A binder for this site on the DUF4332 domain-containing protein of a Candidatus Lokiarchaeota archaeon faces a mixed chemical problem. Acidic and basic side chains lie among aliphatic ones, on helices and the loops beside them, so a partner must cover hydrophobic surface without stranding charges or backbone polar groups.

Target sequence: MEIIKYLGDLLAEKLDIKPAAARGLLKLGIMDRFGPFKVLNQLNFNDYKEVIQHEVKNRLELLEISNIEAIIEWLINSLVENQSIITLGEV

Starting nanobody: QVQLVESGGGLVQTGGSLRLSCAASGRTSDIRYMGWFRQAPGKEREFVSSISSNQVVTFYANSVKGRFTISRDNAKNTVYLQMNSLKAEDTAVYYCAAVSDPDLPLRREELYDYWGQGTQVTVSS

In silico complex, binder last:
Amino acid sequence: MEIIKYLGDLLAEKLDIKPAAARGLLKLGIMDRFGPFKVLNQLNFNDYKEVIQHEVKNRLELLEISNIEAIIEWLINSLVENQSIITLGEV
Amino acid sequence: QVQLVESGGGLVQTGGSLRLSCAASGRTSDIRYMGWFRQAPGKEREFVSSISSNQVVTFYANSVKGRFTISRDNAKNTVYLQMNSLKAEDTAVYYCAAVSDPDLPLRREELYDYWGQGTQVTVSS
Repeated sequence: MEIIKYLGDLLAEKLDIKPAAARGLLKLGIMDRFGPFKVLNQLNFNDYKEVIQHEVKNRLELLEISNIEAIIEWLINSLVENQSIITLGEV
Repeated sequence: QVQLVESGGGLVQTGGSLRLSCAASGRTSDIRYMGWFRQAPGKEREFVSSISSNQVVTFYANSVKGRFTISRDNAKNTVYLQMNSLKAEDTAVYYCAAVSDPDLPLRREELYDYWGQGTQVTVSS
């Protein structure tokens, strides 16, 4: 999924961790919201936004990371700013 | 490889402040997270704080949150721990630790690749 790679790479940059670890965190957030059997290609752009705002945020809170609200806000802003590029196939 | 050298430990009274430093040398460009653990006599070593190389992410143990501040000077490859409002419970050997390839920014010592020799902090009444 290109959007999971995109979001995972952004998250990895902010968290300063391996991209694979950040993509795993995002997938865990998706599983937290939709369960283990949800087909990932059926998630729309808003579903990813909701997962970041709630389930990824919750997981970062459990890790007791500082600056969570800033990290989440930055990630959401980056995603929204690039939505038209992703939708038009420019990604 | 990477060598970590702590300094700034000592004796301080309750309510006092102390600043620890940890200088990294060797292959420092690979280091992503640097941080601090501590070990009190008769106890297991416990996580204190860590900071990412981009300085965006910090972690604090609940017992030190609001009292300790971690910071980093990447030009000097040095991490600092400013310890304020010190309590007797803060008495321990403080160890600097670093990791070059983190899966998650976690509090577990098993994830840290490099360790210093430790510096003693003693908080007295």

Numbering runs sequentially along each chain and follows no antibody scheme. Mutations always belong to the binder, and each step is compared with the working design, the best found up to that point. All structures and outcomes here are computed predictions, untested by experiment.

## Step 1: F59Y/L104D

F59 in CDR2 rests against target E64 and I65, and L104 in CDR3 against target I17. F59Y/L104D makes predicted binding much weaker, and the starting design stays. No reliable complex emerges. A carboxylate beside an isoleucine is a plausible cause, though the added hydroxyl may contribute.

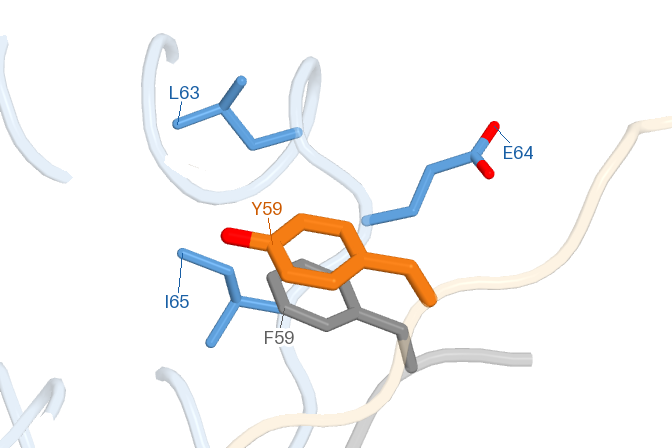
F59Y near target L63, E64 and I65, with the old side chain gray, the new one orange and target residues blue. These views use one predicted model apiece and draw its polar contacts as dashes; a bond that most other predictions lack is treated as absent in the text.

## Step 2: R32N/F59I

R32 in CDR1 forms a salt bridge with target D16, while F59 meets target E64 and I65. Following R32N/F59I, the target is predicted to be bound better, and this becomes the working design. N32 hydrogen bonds to D16, I59 only grazes E64, and binder L104 gains target L63. The smaller residue at 59 may let CDR3 settle closer, but neither mutation is isolated.

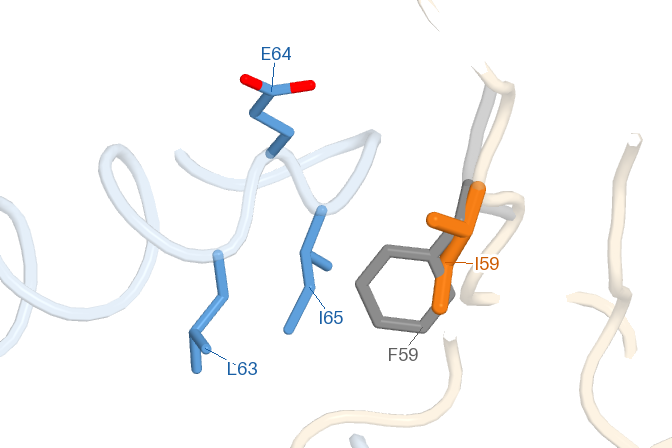
F59I beside target L63, E64 and I65.

## Step 3: V56N/R107Y

V56 touches target I71 and bonds through its backbone to target S66 and N67; R107 pairs with target E64. Against the working design, V56N/R107Y sharply lowers predicted affinity and is discarded. The binder finds no dependable placement, perhaps because a hydrophobic contact and a salt bridge are given up together.

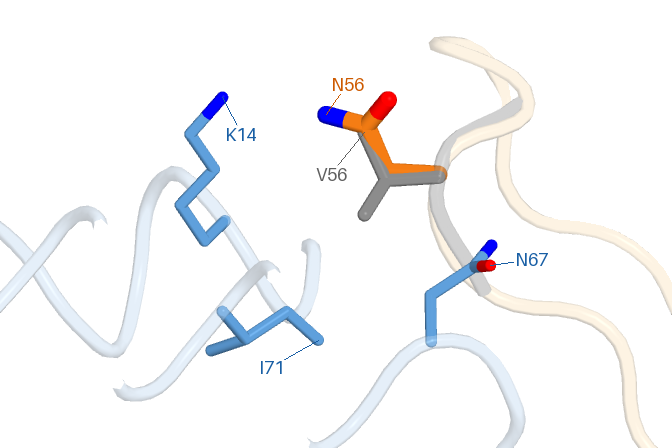
V56N laid onto the earlier pose, with target K14, N67 and I71.

## Step 4: Y33P/P102E

Y33 lies against target L15 and D16, hydrogen bonding to the L15 backbone. P102 covers target I17 and shares a backbone hydrogen bond with target K18. Y33P/P102E greatly weakens predicted affinity and is dropped. The complex is unresolved. Proline cannot supply the tyrosine's hydrogen bond, and glutamate probably suits I17 poorly.

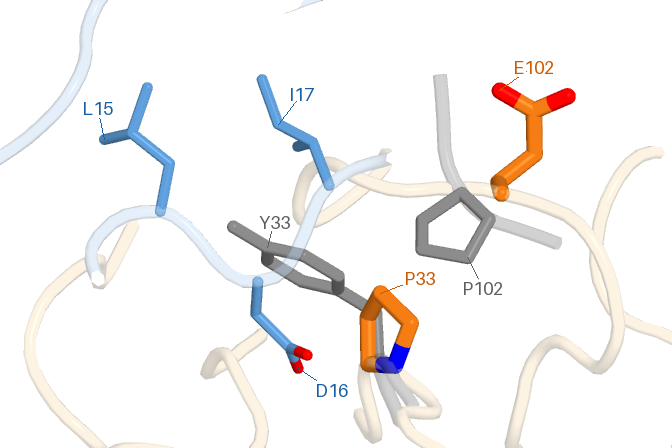
Y33P and P102E near target L15, D16 and I17.

## Step 5: Y33W/S52K/V56L/I59E

Y33 and S52 adjoin target D16, V56 meets target I71, and I59 brushes target E64. When Y33W/S52K/V56L/I59E is applied, modelled contact weakens severely, so the working design stands. No credible pose remains. Three enlarged side chains may crowd the interface, and E59 could be repelled by E64.

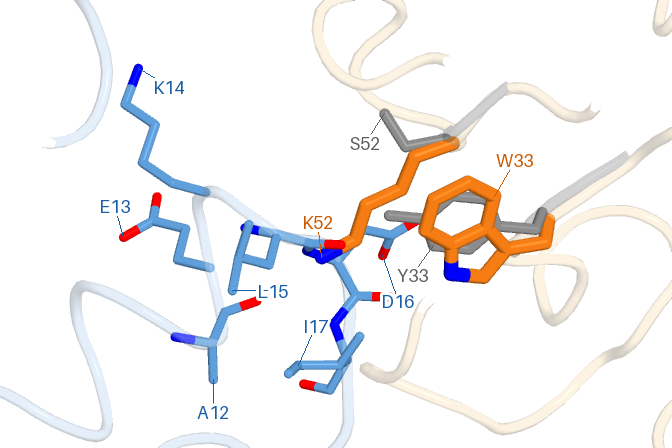
Y33W and S52K laid onto the earlier pose, with target residues A12 through I17.

## Step 6: Y33F/N54E/V57P/D101N

Y33 hydrogen bonds to the target backbone at L15, and N54 at E13 and K14. V57 contacts target L15 and I65, and D101 pairs with target K18. Here Y33F/N54E/V57P/D101N lowers predicted binding steeply and is rejected. Placement becomes uncertain. Phenylalanine and glutamate lack the side-chain donors that backbone carbonyls need, a possible cause alongside the lost charge and added proline.

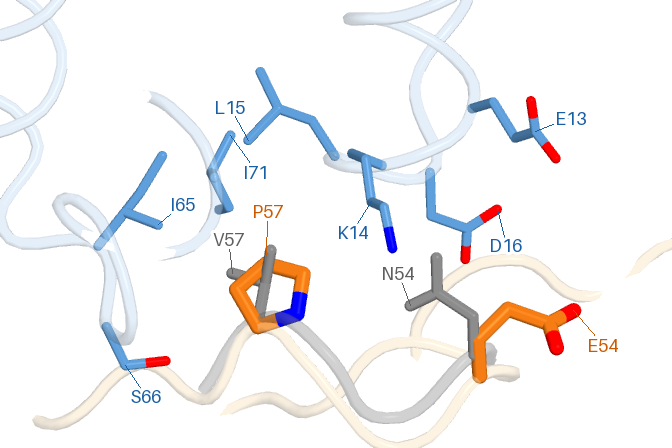
V57P and N54E laid onto the earlier pose, with target E13 through D16, I65, S66 and I71.

## Step 7: V56Y/P102Y

V56 sits against target I71, and P102 against target I17. V56Y/P102Y makes predicted binding far weaker and is not kept. Without a trustworthy pose the reason is conjectural, but aromatic rings may be too large where compact residues bring the two backbones within hydrogen-bonding distance.

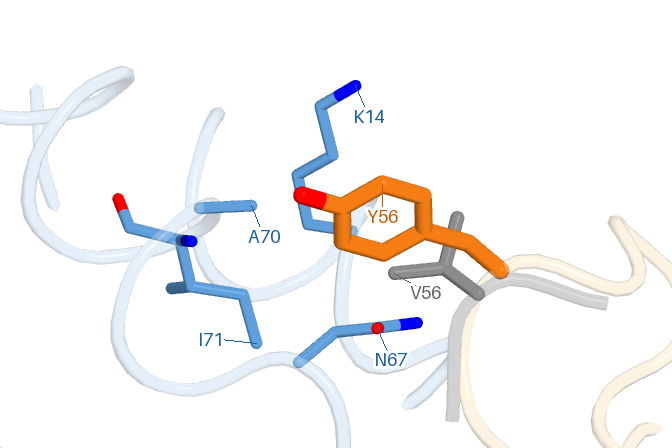
V56Y near target K14, N67, A70 and I71.

## Step 8: V57Y/L104G

V57 touches target L15 and I65, while L104 spans target I17 and L63. Following V57Y/L104G, the target is expected to be bound much worse than by the working design, which is retained. No clear binding mode appears. Tyrosine may overfill one part of this aliphatic surface while glycine leaves another uncovered.

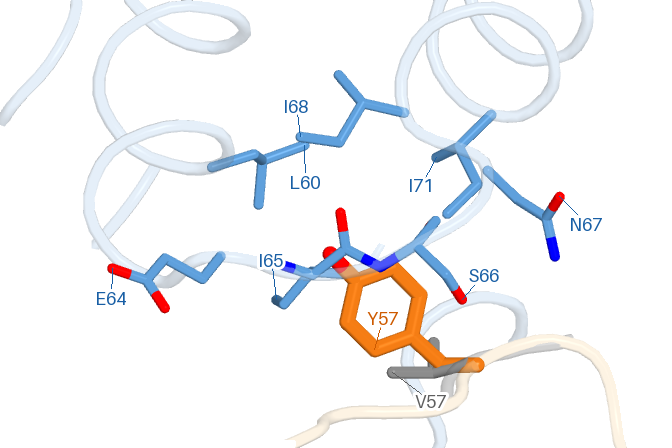
V57Y laid onto the earlier pose, with target L60, E64 through I68, and I71.

## Step 9: T58N/I59P

T58 hydrogen bonds to target S66 through both backbone and side chain, and I59 lightly contacts target E64. Relative to the working design, T58N/I59P markedly lowers predicted affinity and is set aside. The pose is undetermined. Replacing a β-branched residue and placing proline next to it could distort the strand that pairs with S66.

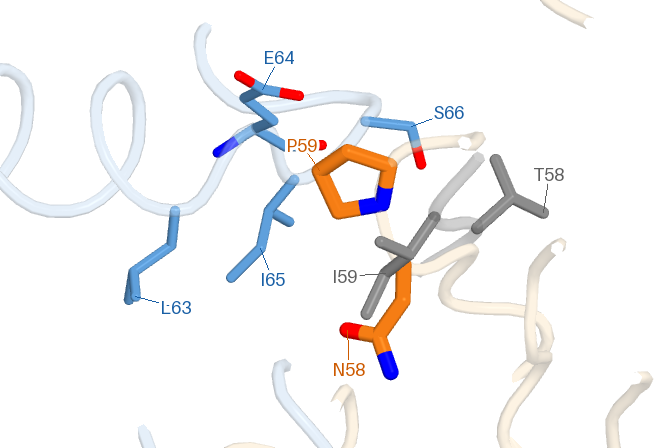
T58N and I59P laid onto the earlier pose, with target L63, E64, I65 and S66.

## Step 10: Y33Q/S53E/D101S/D103G

Y33 bonds to the target L15 backbone and S53 to target D16, while D101 and D103 form salt bridges with target K18. Y33Q/S53E/D101S/D103G substantially weakens predicted affinity and is abandoned. No convincing complex forms. Electrostatics offers an explanation, since K18 loses its acidic partners and D16 acquires an acidic neighbor.

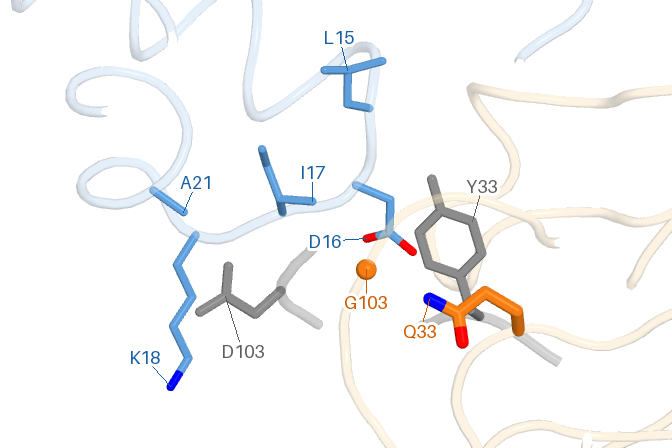
D103G and Y33Q near target L15, D16, I17, K18 and A21.

## Step 11: S29F/I59L

S29 in CDR1 has no persistent target contact, and I59 just reaches target E64. When S29F/I59L is applied, modelled contact strengthens, and both mutations enter the working design. L59 now lies against target I65, and binder R107 gains a hydrogen bond to the E64 backbone. Better aliphatic packing is a reasonable explanation, although F29, still without steady contact, could act indirectly.

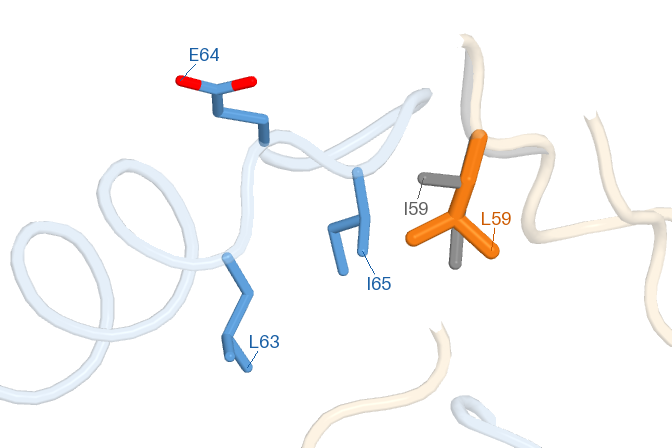
I59L beside target L63, E64 and I65.

## Step 12: S53G/D101W

S53 bonds to target D16 through its hydroxyl and backbone, and D101 leans on target K18. Here S53G/D101W lowers predicted binding considerably and is not adopted. G53 keeps only the backbone bond, W101 meets target D16 and I17, and binder N54 also engages D16. However, hydrogen bonds disappear between binder N32 and D16, T58 and the target S66 backbone, and R107 and the target E64 backbone. Such scattered losses suggest that the binder shifts slightly, perhaps to accommodate the indole.

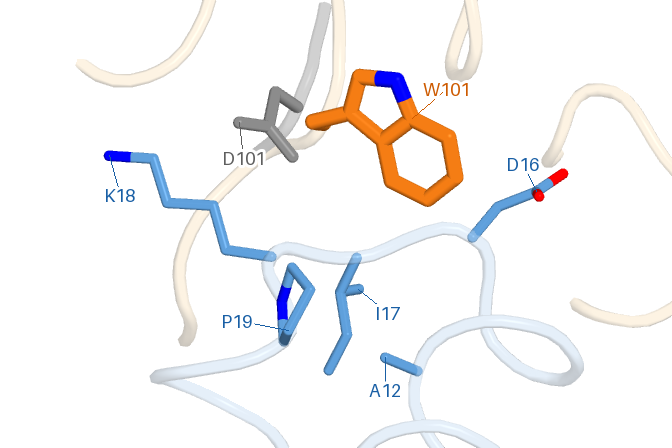
D101W near target A12, D16, I17, K18 and P19.

## Step 13: P105T/R107F

P105 skims target L63, and R107 holds target E64 by a salt bridge and a hydrogen bond to its backbone. P105T/R107F makes predicted binding much weaker, leaving the working design unchanged. No pose is well supported. As in step 3, an aromatic ring cannot replace the arginine's charge, and losing proline may also loosen CDR3.

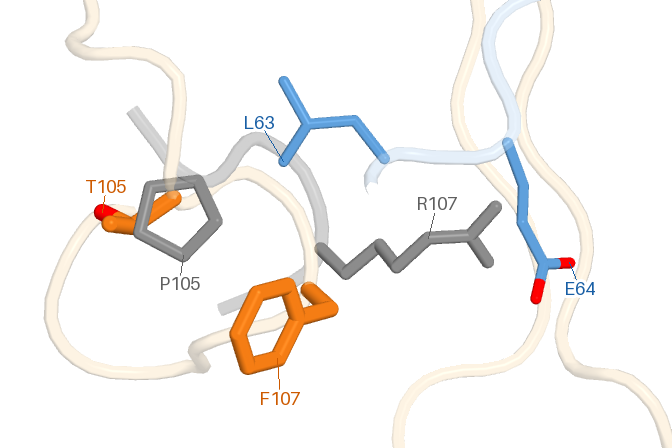
R107F and P105T near target L63 and E64.

## Step 14: Y33L/S53D

Y33 bonds to the target L15 backbone and touches target D16, to which S53 is hydrogen bonded. Following Y33L/S53D, the target is predicted to be bound worse, and the pair is rejected. The binder adopts a different pose, with L33 marginally contacting target L28, and D53 target R59 and L62. Losing both hydroxyls and placing a carboxylate beside D16 probably disfavors the original arrangement.

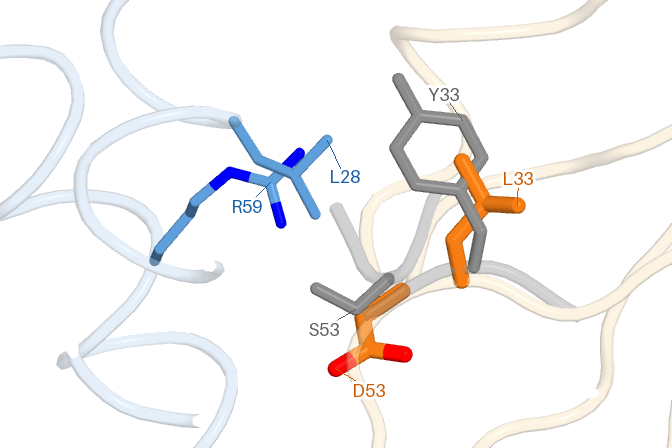
Y33L and S53D, with the old binder laid onto the new pose, near target L28 and R59.

## Step 15: Y33R/V57P/L59F/L104I

Y33 engages target L15 and D16, V57 and L59 share target I65, and L104 covers target I17 and L63. With the working design as baseline, Y33R/V57P/L59F/L104I greatly lowers predicted affinity and is discarded. The complex is poorly defined. Since the starting design accommodates F59, suspicion falls more on the other mutations, including the proline also present in step 6.

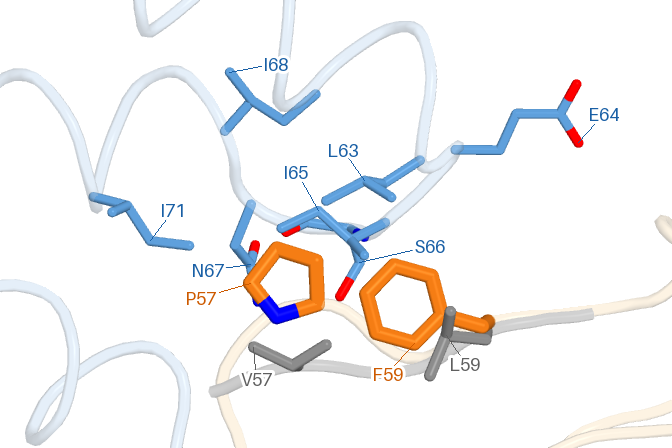
L59F and V57P laid onto the earlier pose, with target L63 through I68, and I71.

## Step 16: N32R/L59I/L106P/L111Q

N32 hydrogen bonds to target D16, L59 touches target I65, L106 touches target I17, and L111 has no lasting contact. N32R/L59I/L106P/L111Q improves predicted affinity and becomes the working design. R32 restores the D16 salt bridge, I59 keeps I65, and neither P106 nor Q111 makes steady contact. Binder P105 gains I17 and I65, while L104 leaves I17. Target E64 loses its salt bridge with binder K65 and its backbone bond with R107. Consecutive prolines may stiffen CDR3 and seat P105 on the aliphatic patch, but no single mutation can be credited.

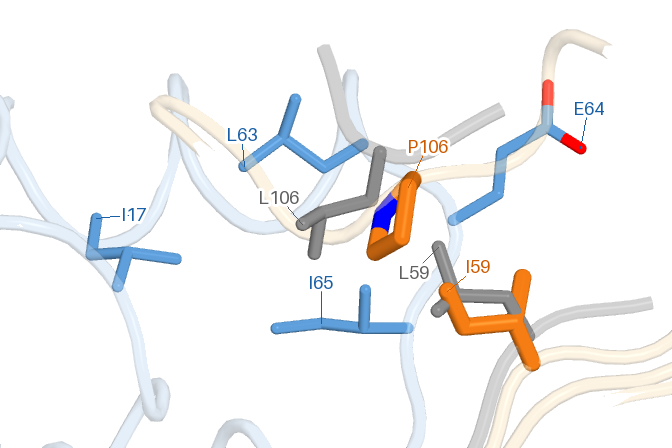
L59I and L106P near target I17, L63, E64 and I65.

## Step 17: D101E/P102W

D101 rests on target K18, while P102 covers target I17 and bonds backbone to backbone with K18. When D101E/P102W is applied, modelled contact weakens strongly, and neither mutation is kept. E101 still touches K18, but W102 makes only glancing contact with I17 and K18 and loses the hydrogen bond. This points to position 102, where the larger residue appears to prevent close approach.

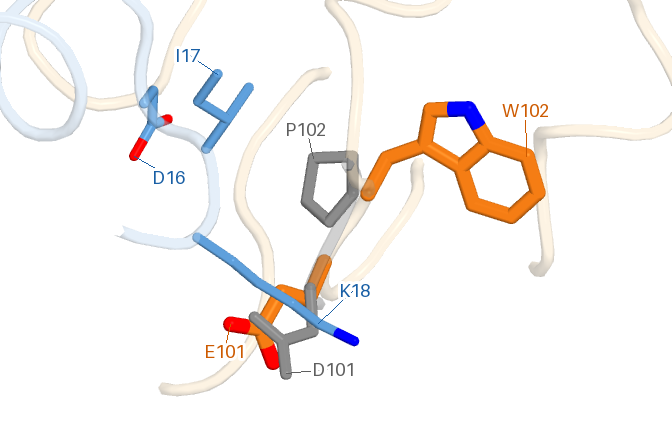
P102W and D101E near target D16, I17 and K18.

## Step 18: D103S/P105G

D103 pairs with target K18 and touches target A21; P105 contacts target I17, L63 and I65. Here D103S/P105G lowers predicted binding sharply and is dropped. No stable placement is found, plausibly because CDR3 loses a charge pair, hydrophobic surface and rigidity at once.

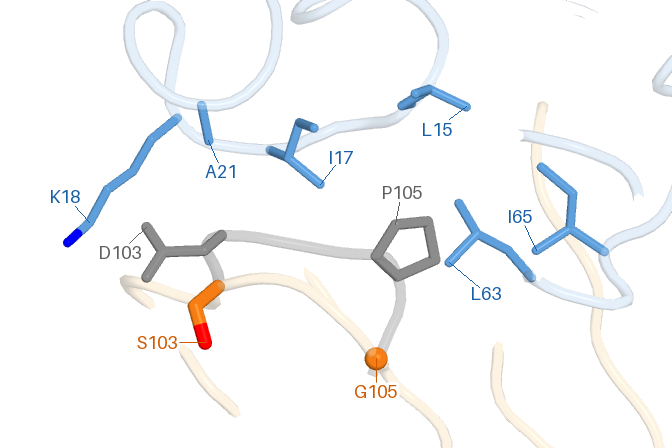
P105G and D103S laid onto the earlier pose, with target L15, I17, K18, A21, L63 and I65.

## Step 19: Y33H/V57R/D103P/L104Q

Y33 and V57 both meet target L15, D103 pairs with target K18, and L104 rests on target L63. Y33H/V57R/D103P/L104Q makes predicted binding far weaker and is rejected. The pose cannot be established. Arginine and glutamine would bring polar groups to the aliphatic patch, while proline removes a charged partner for K18.

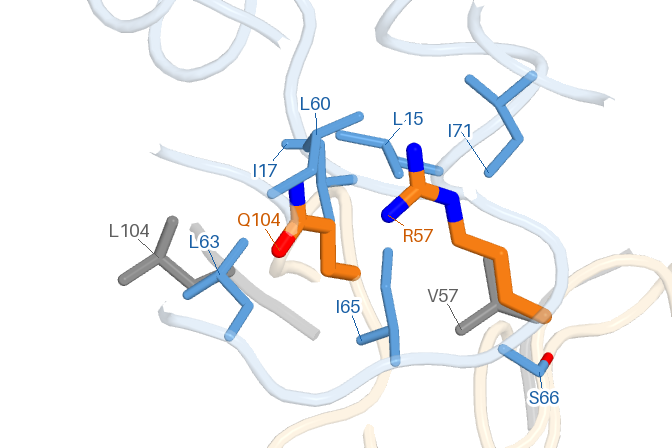
V57R and L104Q laid onto the earlier pose, with target L15, I17, L60, L63, I65, S66 and I71.

## What the target asks of a binder

The best design is that of step 16. It differs from the start by S29F/F59I/L106P/L111Q and is predicted to bind far better, with a confidently modelled interface.

Final nanobody: QVQLVESGGGLVQTGGSLRLSCAASGRTFDIRYMGWFRQAPGKEREFVSSISSNQVVTIYANSVKGRFTISRDNAKNTVYLQMNSLKAEDTAVYYCAAVSDPDLPPRREEQYDYWGQGTQVTVSS

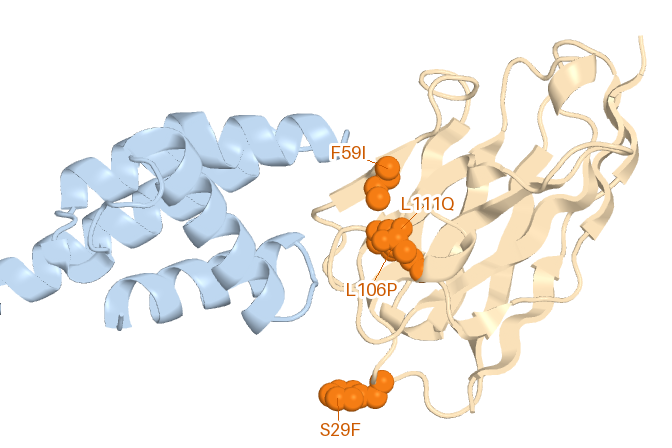
The whole final complex, with the target pale blue, the binder pale orange and side chains that differ from the start as orange spheres.

Because every step combines mutations, preferences at individual positions remain inferences. The predictions favor compact, nonpolar side chains over the target's aliphatic surface: binder V57 on L15 and I65, isoleucine or leucine at 59 on I65, V56 on I71 and W74, and P102, L104 and P105 across I17, L63 and I65.

Around this patch they favor hydrogen bonding and complementary charge. Binder Y33 and N54 address the target backbone from E13 to L15, while T58 pairs with target S66. Target D16 takes small hydroxyl residues at binder 52 and 53, and arginine or asparagine at 32. Binder D101 and D103 flank target K18, and R107 balances target E64.

The predictions argue against bulky rings at binder 56, 57 and 102, acids near target D16, polar groups on the aliphatic patch, proline at 57 or 59, and removing the partners of target K18 or E64. Every variant replacing binder Y33 also fares worse. The favored designs preserve this network and vary residues at its margins.